Researcher: A glutamate on one of the target's helices is met by both chains of our antibody Fv. The target is an HTH domain-containing protein from Allobaculum, possibly just one domain of it.

Target sequence: MNRNRFSEEQMTALAANPYTKAVFPTTIKFTDEFKAEFLRLYNQGCFPREIFVKLGYDPKIIGESRMSNTAYLISQSRKRHVIKEMKWPDWKAKSGHCAKSSIR

Starting heavy (HC) and light (LC) variable domains: VH: EVQLVESGGGLVQPGGSLRLSCAASGFPFYNVIIHWVRQAPGKGLEWVASIYRGFSGTSYADSVKGRFTISADTSKNTAYLQMNSLRAEDTAVYYCAREVSYYVDDDTLIRMLLYWGQGTLVTVSS VL: DIQMTQSPSSLSASVGDRVTITCRASQSISSSLAWYQQKPGKAPKLLIYSASTLQSGVPSRFSGSRSGTDFTLTISSLQPEDFATYYCQQGYGDTPITFGQGTKVEIK

This is the structural model for those sequences.
């Protein structure tokens, strides 16, 4: 993992995205709207990198480690909620593809 | 492409009312910070009002407090400035602008108006 | 509120001149200062933010600097398209945004 900090130009680009809640030199925080839309696309079978691109982020700025960690954290929050509710075994074996819909 | 387009300006008599709109496109319209900035003819820029925190927070310049109300409607991608009890000194071009901000360290916030609309003219005259 | 005192209010210059515009904040604002260019009939355009960071697409002849509460915009070699009015703007913390009074740069 690189110790790269965001440059001010990179932070400006990240902050311009309304899905961004706050930007710090080494950290980006996402809005609840980002997390909800991320999870929706993730459950449709989109890969994390693809989701970041669809939501307006440059993967080269975010970085692979941060994209993977974000996906893990969002999924972990969802699993906690699902486990609390779920009484039936999962039936799904998802080979889903990211839908090419009019998301904008 | 991010765009902000103001509308609703015009000629109005003193004491009258007018509602300005700022239509946004090219980005999701929620959790953004919108400002209204005005410029009287031949004069400088004056901040008027802001809406933030998912449109639950507002602030106003003393010169317009109690007369102007800023609001936003996420479903219409539009921010509004309701102007009541208008005075001659409210005559100006009104810009909407979107703030972009980030932290350079834990305590230092950098704030700038990165995107501006073209402005809409409000003339308050008898 | 934080006052921004901008000087000069206007200046005349020729193409190729070095131009310097200053803003002084009434209190510390750290590096939370932006510079805007405005041409007649147009909205302001962001040039510099964070005191010295050049916005994307802005020519490198523009630069900004800070010394304490004093901020400077410099145009190293004035071009015909640079004749405009320039504003500084502070955005410190949660304070209301405030602008300098503006500096009109005119053809000599």

Modeller: That is target Glu8, numbering each chain sequentially. Every structure and binding outcome here is a computed prediction, and none comes from an assay.

Researcher: What about HC P28E+R98K+L114F? Pro28 rests against target Pro18 and Tyr19, Arg98 hydrogen-bonds to the target's Ala16 backbone, and Leu114 grazes Ala16.

Modeller: This mutant is expected to be a weaker binder than the start, which remains the incumbent, our best so far. Phe114 reaches target Thr12, but Glu28 and Lys98 only brush the target. The lost packing and hydrogen bond may outweigh the gain.

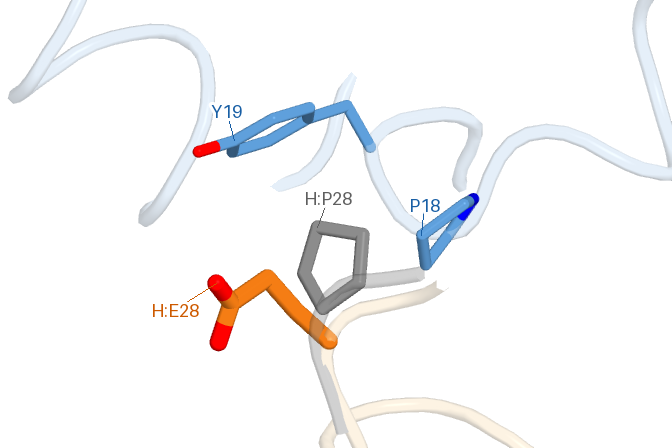
HC P28E beside target Pro18 and Tyr19, with the old side chain gray, the new one orange and target residues blue. Each close-up shows one of several predicted models, with close polar atoms joined by dashes; the description keeps to bonds found in a majority of the models.

Researcher: And HC Y102R+Y103S? Tyr102 hydrogen-bonds to target Glu8 and contacts Met11, Thr12 and Val23. Tyr103 pairs backbones with target Val23 and leans on Phe24.

Modeller: Expect a far weaker binder. No reliable pose emerges. Removing both rings probably strips too much packing from CDR-H3, though their effects cannot be separated.

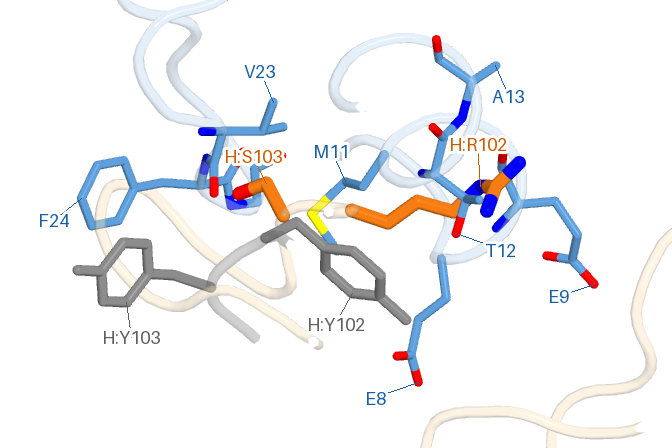
HC Y102R+Y103S near target Glu8, Met11, Thr12, Val23 and Phe24.

Researcher: Take HC S101T+Y102T+D105A. Tyr102 has those same contacts, while Ser101 skims target Ala15, and Asp105 skims target Phe24 and Pro25.

Modeller: It is also expected to be a far weaker binder, with no dependable placement. Tyr102 is my suspect, since threonine cannot span the surface its ring covers.

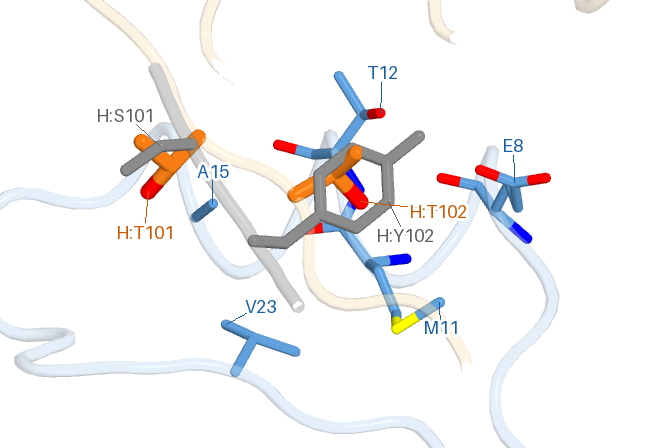
HC S101T+Y102T with target Glu8, Met11, Thr12, Ala15 and Val23.

Researcher: How about HC F27Y with LC S50H? Phe27 lies against target Pro18, and Ser50 hydrogen-bonds to target Glu8.

Modeller: The pair is expected to give a stronger binder and becomes the incumbent. Tyr27 adds target Trp91, and His50 both hydrogen-bonds to Glu8 and packs against it. HC Pro28 gains target Trp88, while LC Tyr49 loses packing on target Thr12. Reaching the tryptophans may help, but neither substitution can take sole credit.

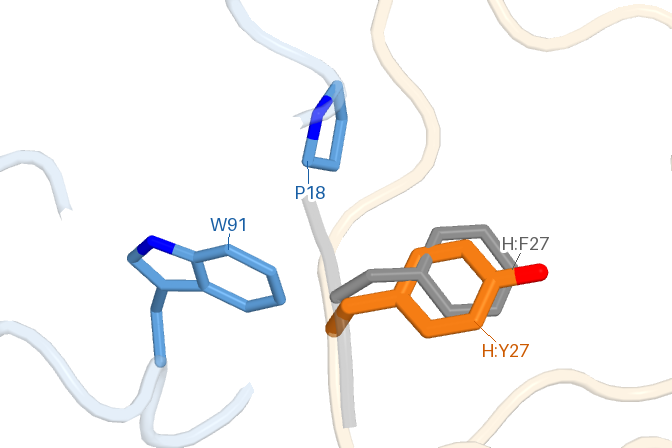
HC F27Y with target Pro18 and Trp91.

Researcher: What does HC P28Y+R98M do? Pro28 now touches target Pro18, Trp88 and Trp91, and Arg98 holds target Ala16.

Modeller: The prediction is a much weaker binder, without a trustworthy pose. Methionine cannot donate arginine's side-chain hydrogen bond, and tyrosine may fit poorly where proline nestles.

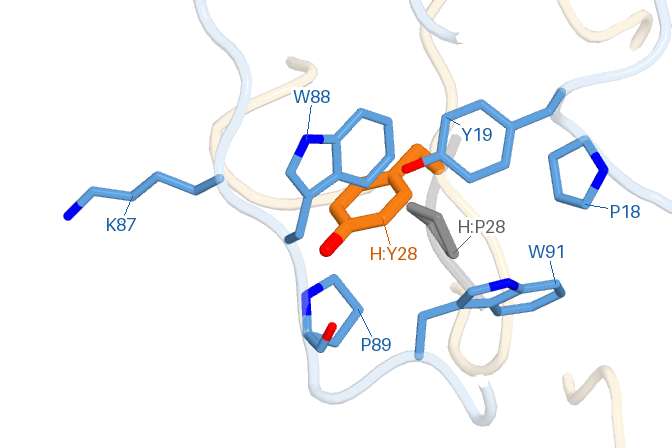
HC P28Y among target Pro18, Trp88 and Trp91.

Researcher: And HC D105L? The aspartate scarcely reaches target Phe24 and Pro25.

Modeller: Predicted binding is about the same, so the incumbent stays. Leucine settles against target Arg5 and Pro25, but these contacts apparently add little.

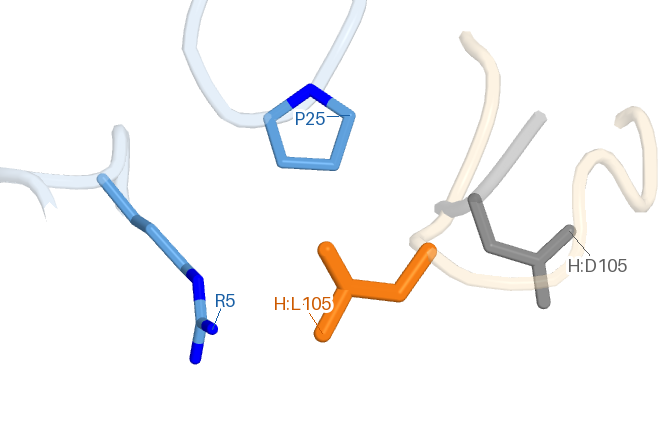
HC D105L with target Arg5 and Pro25.

Researcher: What about trimming that same aspartate, with HC D105A?

Modeller: It is expected to be neither a stronger nor a weaker binder, and is not kept. Alanine makes no lasting contact. This tolerance suggests the earlier triple mutant suffers at position 101 or 102.

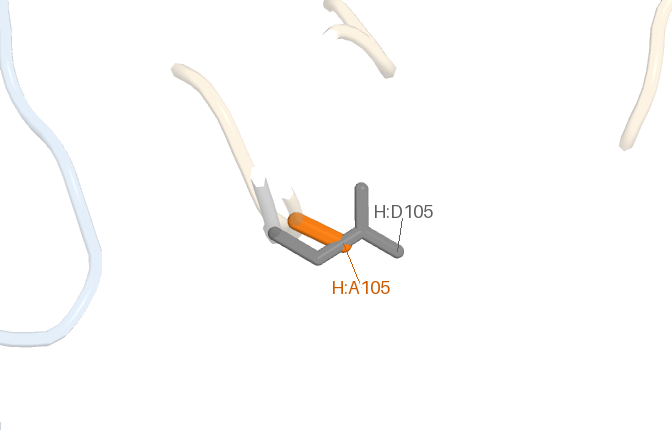
HC D105A, with no target residue close enough to draw.

Researcher: Consider HC R53W+Y102V. Arg53 has no persistent target contact, and Tyr102 engages target Glu8 and Met11.

Modeller: A far weaker binder is expected, and its placement is uncertain. Arginine, threonine and valine at 102 all accompany this result. That points to the tyrosine, although it is never replaced alone.

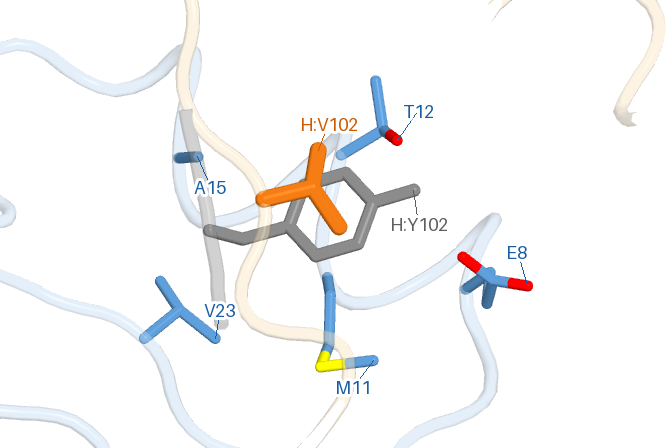
HC Y102V with target Glu8, Met11, Thr12, Ala15 and Val23.

Researcher: And HC P28I+F55Y? Pro28 sits against target Pro18 and both tryptophans, while Phe55 makes no regular contact.

Modeller: That is expected to be a weaker binder. Ile28 only grazes target Pro18 and Pro89, and Tyr55 also stays clear. Proline's compact ring may suit this spot better than glutamate, tyrosine or isoleucine, though each comes with other substitutions.

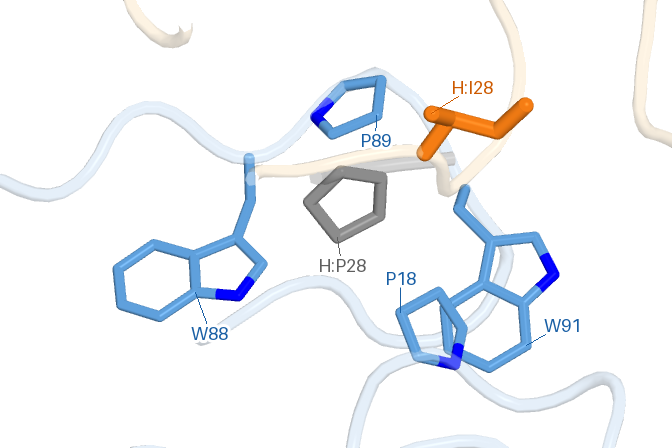
HC P28I near target Pro18, Trp88, Pro89 and Trp91.

Researcher: What of HC R98W alone? The arginine packs against target Ala16 and hydrogen-bonds to its backbone.

Modeller: We should expect a weaker binder. Trp98 finds no stable contact, HC Tyr27 loses target Trp91, and HC Pro28 loses target Trp88. Arginine's long reach to the backbone seems to steady the neighbouring loop too.

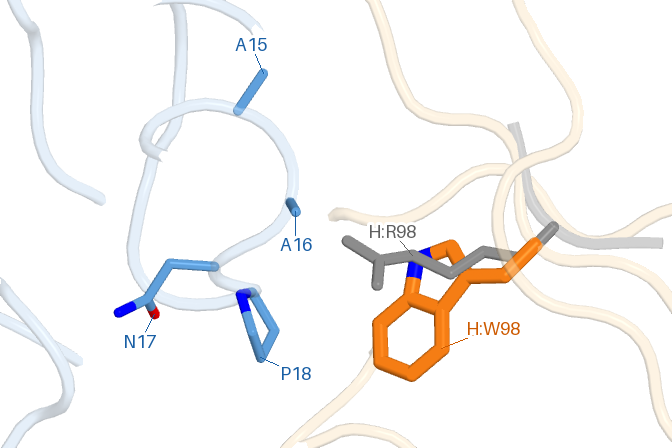
HC R98W beside target Ala15, Ala16, Asn17 and Pro18.

Researcher: How does LC T53R fare? Threonine just brushes target Glu8.

Modeller: It is expected to be a far weaker binder, even though Arg53 forms a salt bridge with Glu8 and HC Tyr102 gains target Ala15. LC Tyr49 loses its hydrogen bond to target Thr12. That may contribute, but the contacts do not fully explain so large a drop.

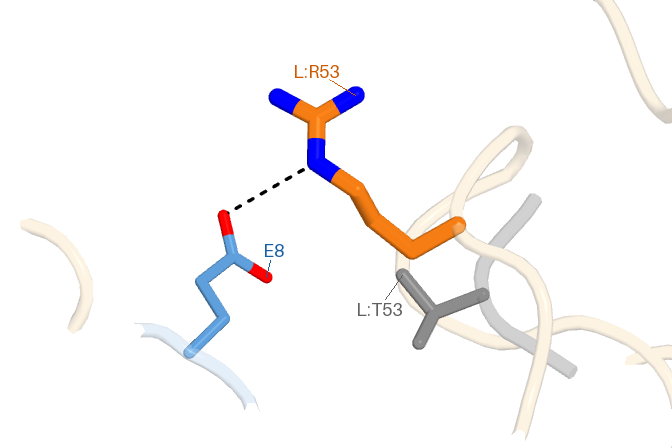
LC T53R with target Glu8.

Researcher: Take HC Y30W+N31L with LC H50S. Tyr30 contacts target Glu33, Met86 and Trp88, Asn31 touches target Thr31, and His50 engages target Glu8.

Modeller: Together they are expected to make a stronger binder, the new incumbent. The pose shifts, with Trp30 against target Trp88 and Leu31 against target Pro18 and Glu33. The restored Ser50 keeps the Glu8 hydrogen bond. HC Val104, LC Tyr49 and LC Thr53 gain packing on target Glu8, Thr12 and Glu9, respectively. Better nonpolar fit in CDR-H1 is plausible, but no substitution is isolated.

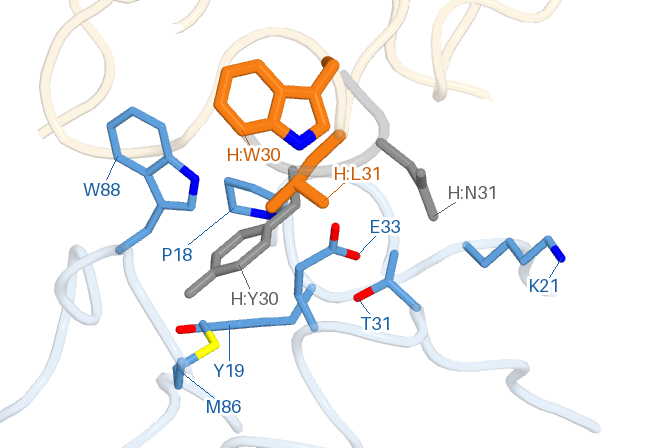
HC Y30W+N31L with target Pro18, Thr31, Glu33, Met86 and Trp88.

Researcher: And HC R98G with LC T53K? Arg98 now hydrogen-bonds to the backbone of target Ala15 and Ala16, and Thr53 rests on target Glu9.

Modeller: A much weaker binder is predicted. The pose moves and Gly98 loses contact. Lys53 forms a salt bridge with target Glu8, but LC Tyr49 lets go of target Thr12, echoing the arginine mutant. HC Pro28 and Leu31 gain some packing, evidently too little. Either substitution could be responsible.

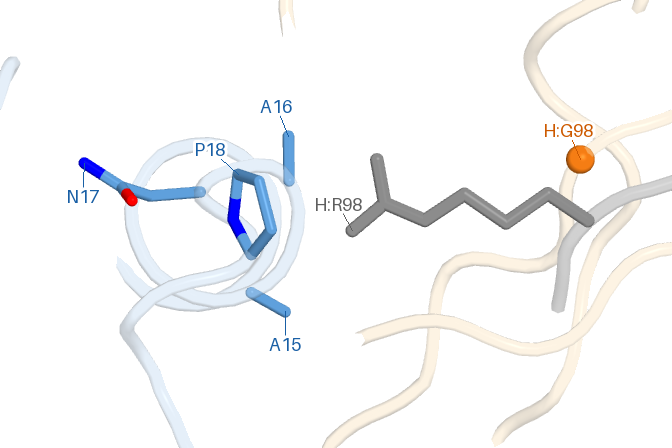
HC R98G beside target Ala15, Ala16, Asn17 and Pro18.

Researcher: What about HC Y27F+W30F+L31V? Tyr27 touches target Pro18, Trp30 meets target Trp88, and Leu31 contacts target Pro18 and Glu33.

Modeller: This mutant is expected to be a weaker binder and is dropped. In a shifted pose, Phe27 keeps Pro18, Phe30 lies on Glu33 instead of Trp88, and Val31 touches target Pro18 and Thr31. HC Pro28 gains Pro18. Smaller side chains may fill this region less well.

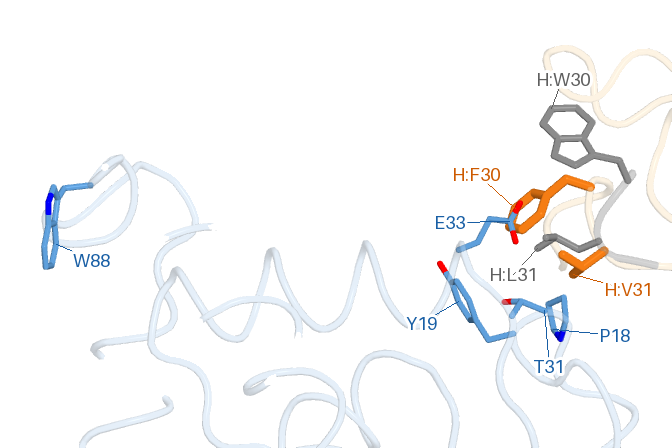
HC W30F+L31V with target Pro18, Thr31, Glu33 and Trp88.

Researcher: And LC T53I, replacing the threonine against target Glu9?

Modeller: Isoleucine is expected to give a stronger binder and is kept. The pose adjusts, and Ile53 packs against both target Glu8 and Glu9 while LC Tyr49 retains target Thr12. Glutamates have nonpolar stems, and covering them seems more useful here than pairing with their charges.

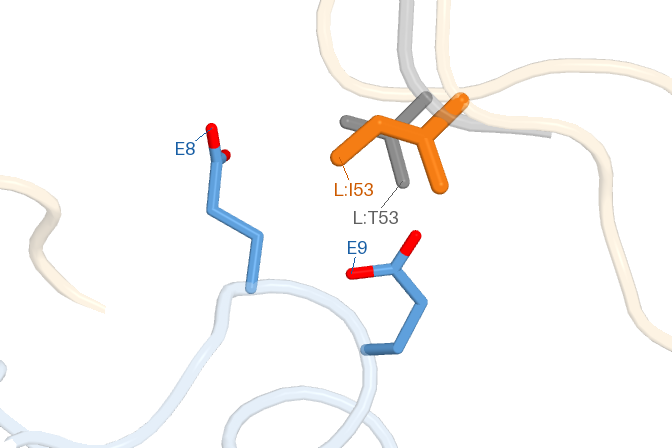
LC T53I with target Glu8 and Glu9.

Researcher: Which design comes out best?

Modeller: That one, carrying HC F27Y+Y30W+N31L and LC T53I. It is expected to be a far stronger binder than the start, with a confidently modelled interface.

Final sequences: VH: EVQLVESGGGLVQPGGSLRLSCAASGYPFWLVIIHWVRQAPGKGLEWVASIYRGFSGTSYADSVKGRFTISADTSKNTAYLQMNSLRAEDTAVYYCAREVSYYVDDDTLIRMLLYWGQGTLVTVSS VL: DIQMTQSPSSLSASVGDRVTITCRASQSISSSLAWYQQKPGKAPKLLIYSASILQSGVPSRFSGSRSGTDFTLTISSLQPEDFATYYCQQGYGDTPITFGQGTKVEIK

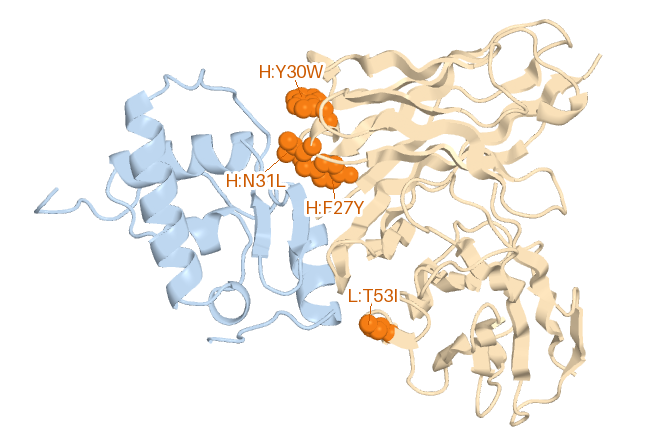
The final complex, target pale blue and binder pale orange, with side chains that differ from the start as orange spheres.

Researcher: So what does this target want?

Modeller: Along its helix from Glu8 to Ala16, the predictions favor tyrosine at HC 102 for packing and hydrogen bonding, and arginine at HC 98 to reach the backbone. They also favor hydrogen-bonding partners at LC 49 and 50, and nonpolar isoleucine at LC 53. HC Tyr103 pairs with the target strand at Val23 and covers Phe24.

Around target Pro18, Trp88 and Trp91, they favor the combination of HC Tyr27, Pro28, Trp30 and Leu31, large nonpolar surfaces around a compact proline. HC 105 appears tolerant. Avoid replacing HC Arg98 and, less certainly, HC Tyr102 or Pro28, and avoid a positive charge at LC 53, however inviting the target's glutamates look.